The target was D-aminoacyl-tRNA deacylase from Heliobacterium modesticaldum.

Target sequence: MRALIQRVLRGRVTVEGSEVGAIGPGLVVLVGAGQGDGEADARYVAEKIAHLRIFEDEQGKMNRSVSDVGGEVLVVSQFTLYGDCRKGRRPSFTQAAPPDEARRLVEAVVAELRKFGLTVATGQFQAHMVVEIINDGPVTLMVEGRGGES

Starting binder sequence: SNLFTSIVEIFPNGAMKFIILYLDGDKWIVFLFVVDEYGRDVGAKKTVFDTEREAMRELNRILQ

This is the structural model for those sequences.
Amino acid sequence: MRALIQRVLRGRVTVEGSEVGAIGPGLVVLVGAGQGDGEADARYVAEKIAHLRIFEDEQGKMNRSVSDVGGEVLVVSQFTLYGDCRKGRRPSFTQAAPPDEARRLVEAVVAELRKFGLTVATGQFQAHMVVEIINDGPVTLMVEGRGGES
Amino acid sequence: SNLFTSIVEIFPNGAMKFIILYLDGDKWIVFLFVVDEYGRDVGAKKTVFDTEREAMRELNRILQ
Repeated sequence: MRALIQRVLRGRVTVEGSEVGAIGPGLVVLVGAGQGDGEADARYVAEKIAHLRIFEDEQGKMNRSVSDVGGEVLVVSQFTLYGDCRKGRRPSFTQAAPPDEARRLVEAVVAELRKFGLTVATGQFQAHMVVEIINDGPVTLMVEGRGGES
Repeated sequence: SNLFTSIVEIFPNGAMKFIILYLDGDKWIVFLFVVDEYGRDVGAKKTVFDTEREAMRELNRILQ
């Protein structure tokens, strides 16, 4: 499982001109589920999202998590985080999970984040989405889950 | 130099447009990054404008 995490002042998802999710200060997270990913990967990625210390404290040091600052999380599914055509001219998504499994695993990430007490907004799975991101910093990170160990 | 907005347009087939709007000195920059439905980087474009209004017009054109 891969998560692209961006620290934001504001994040917003629209579908056909209508807002389907929005957050204030916090994190916008694009999540791609990989083939063979399970609940353990979703828990690992959610734990990283919730507890990475990428928010400044009163002294300007990155000692706070999104949980510590009471920030919100916007989760958006994106399976092309697993796009790979480095070895051939025909691109392949054999590393990406099937759509129904991907939706379930992204929902598992959201559920785990909510168990940490975070407010979580979502996009709309497989919709044409416009994600507006007011970056804070910037701070951008990629997290990759590896069942049970990572 | 720190004033920027990102927009990610995500299509049902998984294609993406990454659009970064920022101020660099007194110039407004629109940076477009395109990823196709196969995850391939198929284009990048940087366009420079004198005003925010012109940059916002370009951003809106890209989103259409």

All structures and binding outcomes described here were computed, and none was measured.

In the first round, histidine in place of Phe11 in the binder produced predicted binding equivalent to that of the starting design. Either ring, projecting from the binder's first strand, rested against target His128, which suggests that both could serve this contact. Elsewhere, binder Pro12 gained a contact with target Gln126, and binder Tyr38 lost one with target Phe93. The starting design remained the running best.

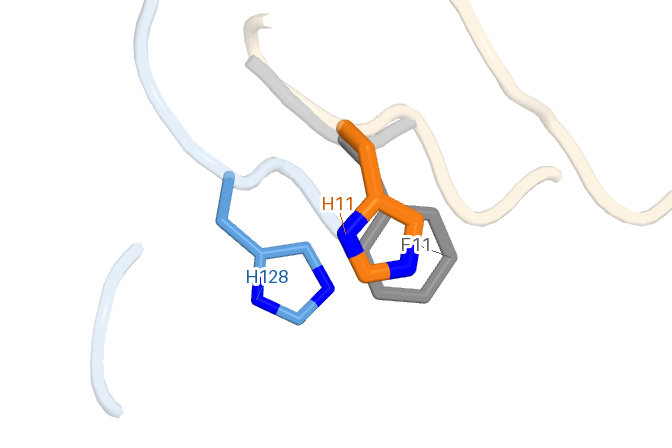
Histidine in place of Phe11 beside target His128, with the old side chain gray, the new one orange and the target's residue blue. These views use one predicted model apiece and draw its polar contacts as dashes; some don't hold up in repeat predictions, and the text doesn't count them.

Round two put valine in place of Phe4 and tryptophan in place of Glu9, and the predicted outcome for engagement of the target was a large loss. In the binder's first strand, Phe4 had lain against target Asn135 and Pro138, while Glu9 had touched and hydrogen-bonded to target His128. The variant could not be placed reliably on the target, so its contacts were unknown, and neither substitution could be blamed alone.

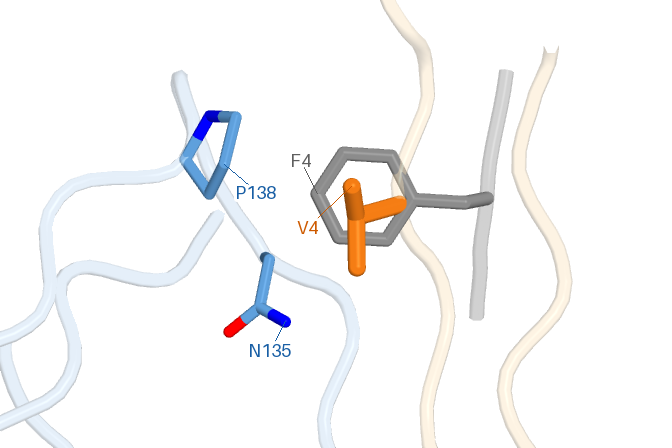
Valine in place of Phe4, with target Asn135 and Pro138.

In the variant of round three, with arginine in place of Glu9, the modelled interaction with the target was greatly weakened. Again no dependable bound arrangement emerged, but this time a single substitution was responsible. Glutamate can accept a hydrogen bond from a histidine ring, whereas arginine is a longer, positively charged donor. Target His128 may therefore have preferred an acceptor, which the earlier tryptophan also lacked.

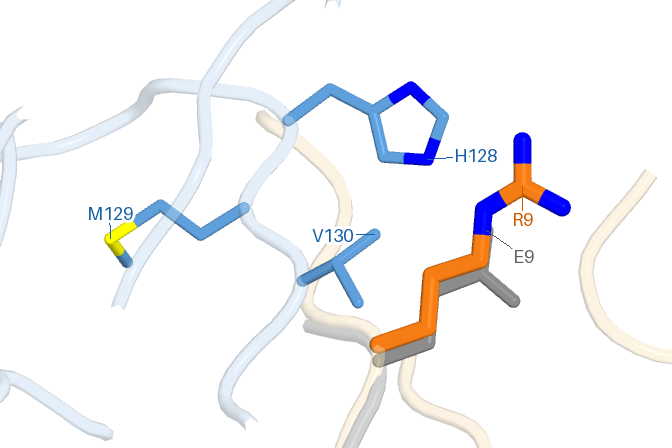
Arginine in place of Glu9, with target His128, Met129 and Val130.

Glutamine in place of Phe4 and glutamate in place of Ile7, when compared with the running best in round four, produced looser predicted binding. Binder Ile7 had only grazed target Val130, Val131 and Glu132. An acid there might have been repelled by Glu132, but with no trustworthy model of the complex, and with the ring at position 4 removed as well, the cause stayed uncertain.

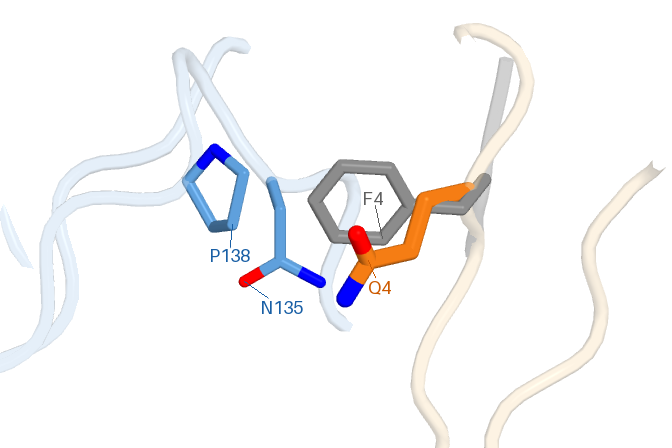
Glutamine in place of Phe4, with target Asn135 and Pro138.

In round five, the computed outcome of glutamate in place of Phe4 was an improvement in engagement of the target. The phenyl ring's packing against target Asn135 and Pro138 gave way to hydrogen bonding with Asn135, including a bond between the two main chains. Binder Ile7 also settled against target Glu132. Removing the bulky ring plausibly let the binder's first strand pair further along the target's strand. The Glu4 variant became the running best.

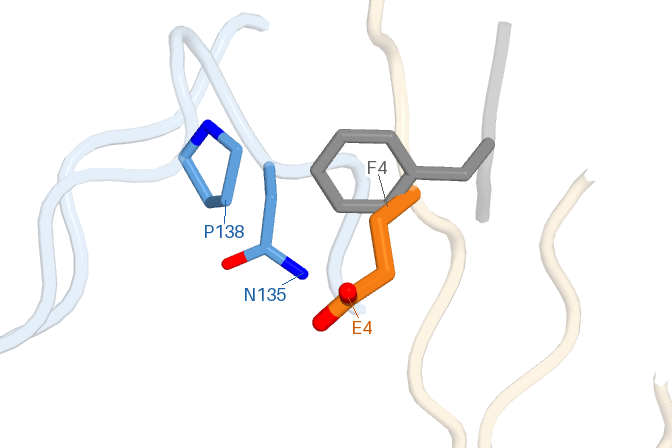
Glutamate in place of Phe4, with target Asn135 and Pro138.

With arginine in place of Glu37, in round six, the predicted interaction with the target was preserved. This binder loop residue had skimmed target Phe79 and Phe93, and the arginine made similarly faint contact with Phe79 and Thr80. The position seemed too loosely engaged for a reversal of charge to matter, and Glu37 was retained.

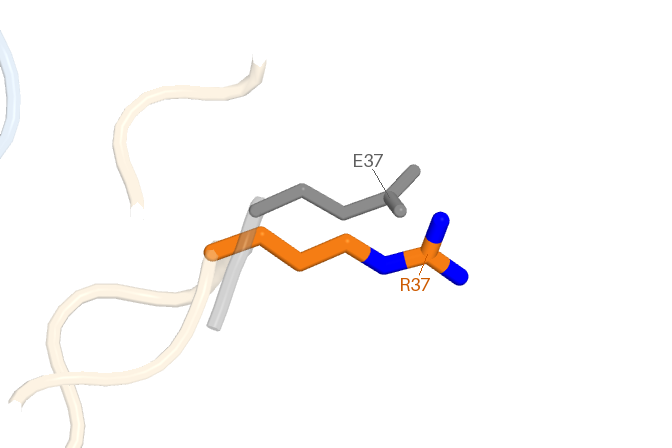
Arginine in place of Glu37, with no target residue near enough to be drawn.

In round seven, threonine in place of Ser6 produced tighter predicted binding than the running best. Both residues paired with the backbone of target Ile133, packed against that residue and hydrogen-bonded to target Asn135, so the contacts did not explain the gain. Threonine keeps serine's hydroxyl but branches at the beta carbon, a shape that favors extended conformations and may have steadied the first strand. Thr6 was carried forward with Glu4.

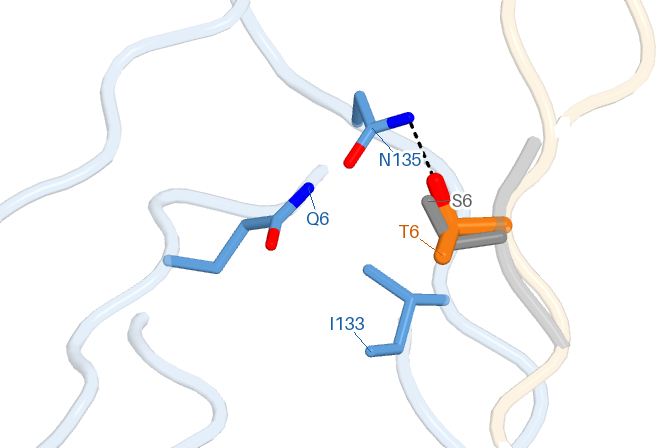
Threonine in place of Ser6, with target Gln6, Ile133 and Asn135.

The outcome of aspartate in place of Glu4, in round eight, was essentially no change in predicted engagement. In the running best, Glu4 hydrogen-bonded to target Asn135, partly through the main chain, and lay against both Asn135 and Pro138. The shorter acid kept only the packing with Asn135. Why the lost contacts cost so little was unclear, and Glu4 stayed.

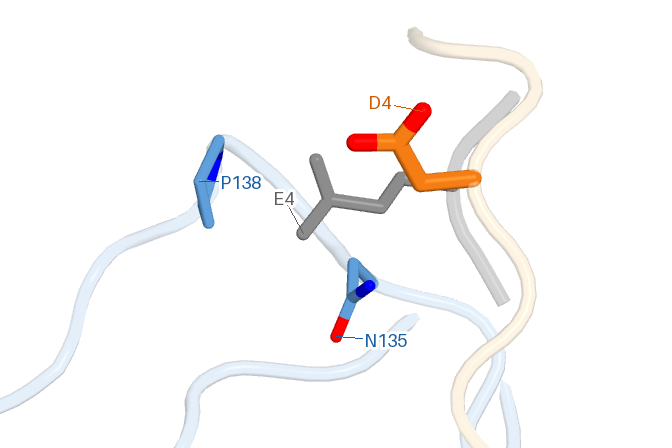
Aspartate in place of Glu4, with target Asn135 and Pro138.

In the variant of round nine, with isoleucine in place of Asn13, the computed interaction was weakened. Either residue, in the loop after the binder's first strand, merely brushed target Phe79. Farther off, binder Leu3 gained packing with target Leu9, and binder Glu4 lost its packing with target Asn135. Asparagine readily adopts turn conformations that isoleucine resists, so the cost may have arisen within the loop itself.

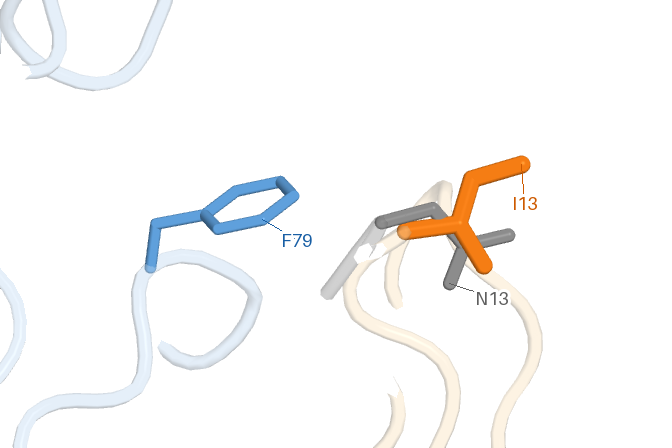
Isoleucine in place of Asn13, with target Phe79.

Round ten combined phenylalanine in place of Glu37 with tyrosine in place of Gly39 and produced much looser predicted binding. Where the glutamate had scarcely reached target Thr80, Phe37 pressed against Thr80, Pro91 and Phe93, while Tyr39 found no lasting partner. Binder Arg40 now lay against the like-charged target Arg90, and the backbone of binder Gly14 lost its hydrogen bond to Thr80. These costs, perhaps with the loss of a flexible loop glycine, appeared to outweigh the added aromatic contact.

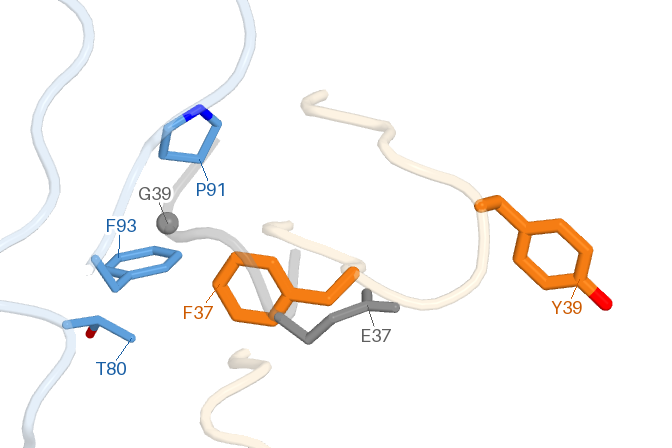
Phenylalanine in place of Glu37 and tyrosine in place of Gly39, with the old binder laid onto the new pose beside target Thr80, Pro91 and Phe93.

In round eleven, the outcome of leucine in place of Thr6 was a loss in modelled engagement. Leucine maintained the backbone pairing and packing with target Ile133, but the hydrogen bond to target Asn135 disappeared. It lacks both the hydroxyl shared by serine and threonine and the beta branch of threonine, and either difference could have contributed. Thr6 was kept.

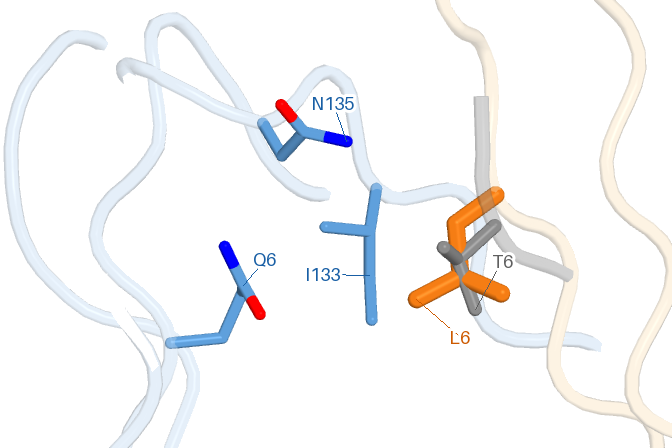
Leucine in place of Thr6, with target Gln6, Ile133 and Asn135.

With leucine in place of Val8 and glutamate in place of Met16, in round twelve, the predicted interaction was strengthened. Binder Leu8 retained the main-chain bond to target Val131 and extended to target Leu30, a natural partner for a longer aliphatic group. On the binder's second strand, Met16 had leaned on target Gln78, whereas Glu16 touched and hydrogen-bonded to target Thr80.

The binder also shifted. Its Asn2 paired with the backbone of target Gly137, its Leu3 met target Leu9 and its Pro12 met target Gln126, while its Glu4 and Thr6 gave up some contacts with target Asn135. Better matching of both nonpolar and polar surfaces was a reasonable explanation, although the credit could not be divided. Both substitutions entered the running best.

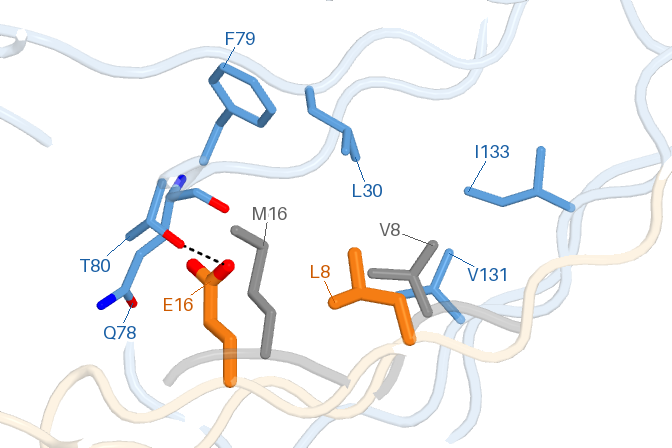
Leucine in place of Val8 and glutamate in place of Met16, with target Leu30, Gln78, Thr80 and Val131 among the residues drawn.

In round thirteen, glutamine in place of Ser1 and valine in place of Leu3 produced predicted binding equivalent to the running best. Gln1 formed a hydrogen bond to target Asp136, where the terminal serine had hardly touched target Gly137. Binder Leu3 had nestled against target Leu9, Ile134 and Asp136, but the shorter valine made only glancing contacts. A gain and a loss may have cancelled, and neither substitution was kept.

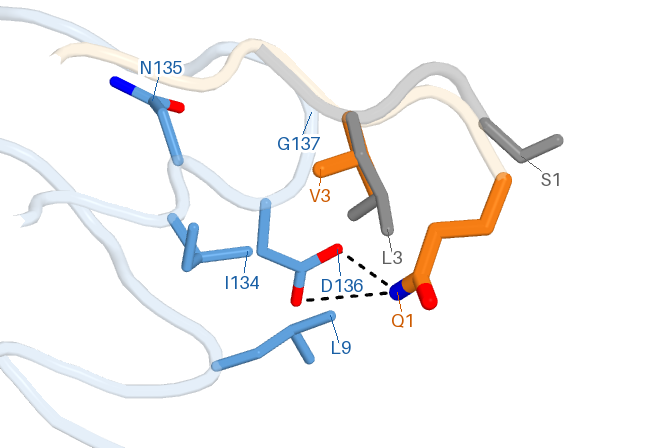
Glutamine in place of Ser1 and valine in place of Leu3, with target Leu9 and Ile134 through Gly137.

The outcome of serine in place of Leu3 and aspartate in place of Glu4, in round fourteen, was a large loss in predicted engagement. Ser3 made no stable contact with the patch that leucine had covered. Binder Glu4 by now formed a salt bridge with target Arg86 and touched target Pro138, and aspartate did neither, although it kept the backbone bond to target Asn135. Aspartate's earlier neutrality pointed toward the missing leucine, but that comparison preceded the shift in pose, so both substitutions may have mattered.

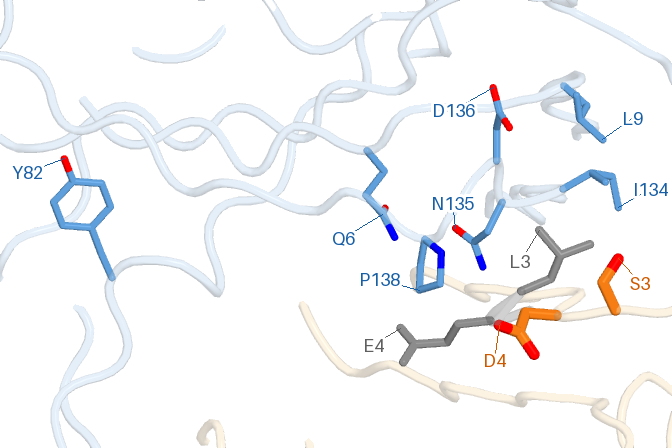
Serine in place of Leu3 and aspartate in place of Glu4, with target residues including Leu9, Ile134, Asn135, Asp136 and Pro138.

In the variant of round fifteen, with aspartate in place of Glu4 and isoleucine in place of Thr5, the modelled interaction was weakened. Ile5 lay against target Ile134 as threonine had. Asp4 bonded more extensively to target Asn135 but lost target Arg86 and Pro138, while binder Asn2 and Leu3 lost their respective contacts with target Gly137 and Leu9. The shorter acid may have drawn this end of the strand out of position, though an effect of isoleucine could not be excluded.

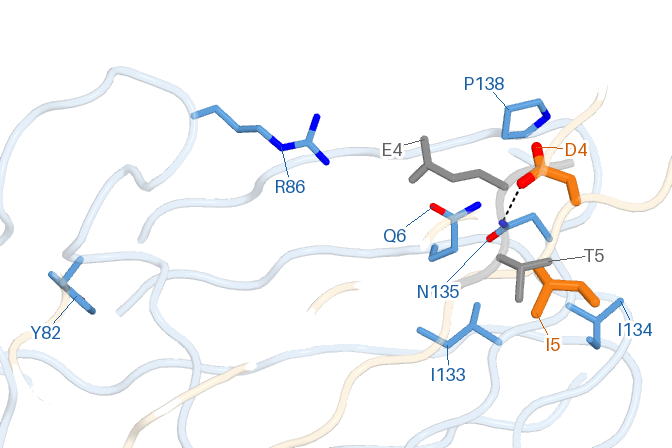
Aspartate in place of Glu4 and isoleucine in place of Thr5, with target residues including Arg86, Ile134, Asn135 and Pro138.

Glutamate in place of Phe31, when compared with the running best in round sixteen, produced tighter predicted binding. Neither residue at this site on the binder's third strand made persistent contact with the target, so the contacts offered no explanation. An effect on the binder's own fold or on longer-range electrostatics was possible. Glu31 was carried forward.

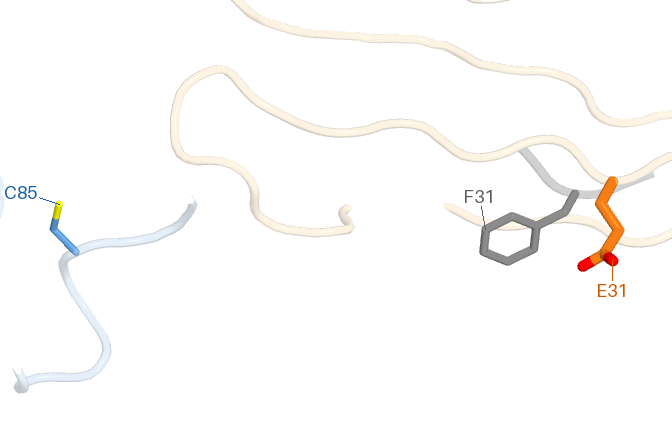
Glutamate in place of Phe31, with target Cys85.

In round seventeen, the outcome of asparagine in place of Thr6 and tyrosine in place of Phe11 was a loss in computed engagement. Asn6 still paired with and touched target Ile133, and Tyr11 still rested on target His128, so the contacts left the decline unexplained. Asparagine's weaker preference for strands would fit the other results at position 6, but the tyrosine was not tested alone. Neither substitution was kept.

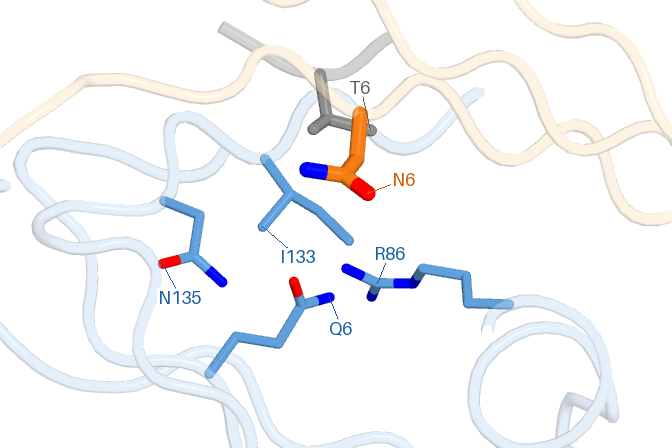
Asparagine in place of Thr6, with target Gln6, Arg86, Ile133 and Asn135.

With phenylalanine in place of Ile10 and arginine in place of Glu16, in round eighteen, the predicted interaction was greatly weakened. Phe10 kept isoleucine's backbone bond and packing with target Met129 and also reached target Leu30, Gln78 and Val131. Binder Glu16 had hydrogen-bonded to both Gln78 and Thr80 of the target, whereas arginine engaged only Thr80. The binder shifted, bringing its Leu8 against target Ile133. Two larger side chains near Gln78 may have crowded the interface, and the charge reversal may have added to the cost.

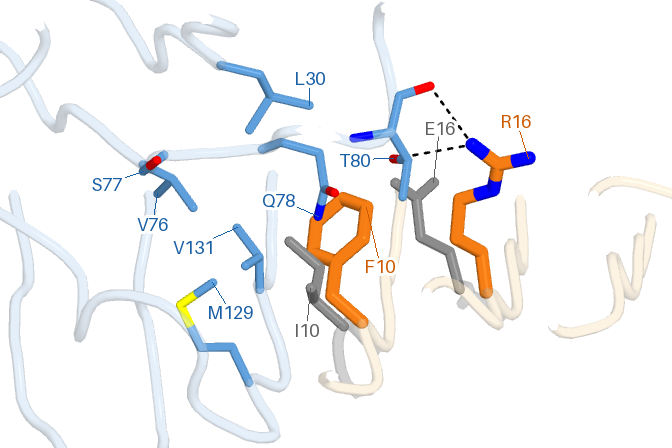
Phenylalanine in place of Ile10 and arginine in place of Glu16, with target residues including Leu30, Gln78, Thr80, Met129 and Val131.

In round nineteen, valine in place of Phe18 and valine in place of Asp41 produced tighter predicted binding than the running best. Position 18, on the binder's second strand, had no sustained target contact before or after. In the loop, Val41 settled against target Cys85, where aspartate had found no steady partner. Binder Phe33 also reached Cys85, and the salt bridge from binder Glu4 to target Arg86 reappeared. A nonpolar group probably suited the cysteine better than a carboxylate, though the smaller residue at position 18 might also have helped. Both substitutions were kept.

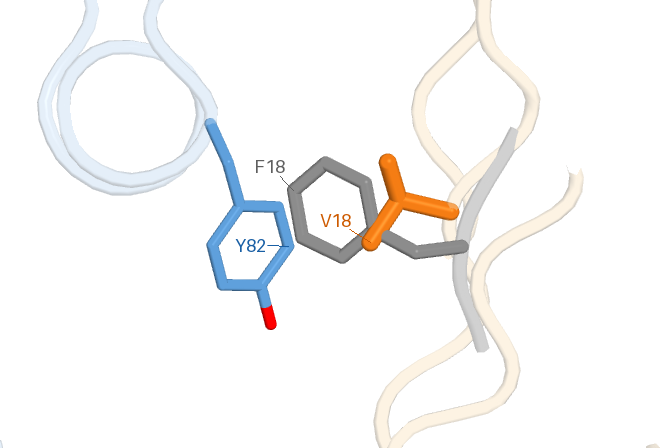
Valine in place of Phe18, with target Tyr82.

This variant was the best overall. It carried Glu4, Thr6, Leu8, Glu16, Val18, Glu31 and Val41, and it was predicted to bind far better than the starting design, through a confidently modelled interface.

Final binder sequence: SNLETTILEIFPNGAEKVIILYLDGDKWIVELFVVDEYGRVVGAKKTVFDTEREAMRELNRILQ

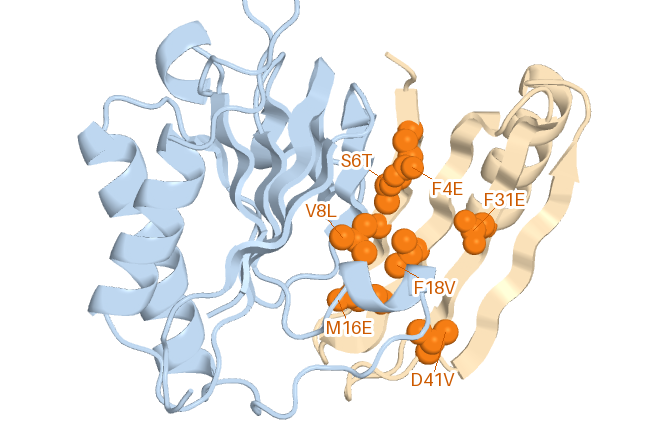
The whole final complex, with the target pale blue, the binder pale orange and the side chains that differ from the start shown as orange spheres.

The predictions favored a binder whose first strand paired with the target's segment from Met129 to Gly137, with main-chain hydrogen bonds from binder positions 2, 4, 6, 8 and 10. Along it, they favored leucine at position 3 against target Leu9 and Ile134, glutamate at 4 within reach of target Arg86, and a small, beta-branched threonine at 6. The best design also placed aliphatic residues at 8 and 10 against target Leu30 and Met129, and met target His128 with a hydrogen-bond acceptor at 9 and a ring at 11. Beyond that strand, it offered glutamate at 16 to target Gln78 and Thr80, and nonpolar residues at 33 and 41 to target Cys85. The preferences at 3, 8, 10, 16, 18 and 41 rested on paired substitutions, and glutamate at 31 was favored without any evident contact.

The predictions disfavored arginine at binder position 9, leucine at 6 and isoleucine in the loop at 13, and they ranked phenylalanine below glutamate at 4. They also went against paired substitutions that stripped the nonpolar side chain from 3, enlarged 10 and 16 together, or filled 37 and 39 with aromatic rings. Added contact alone did not ensure tighter predicted binding, particularly when it came at the expense of existing hydrogen bonds or brought like charges together.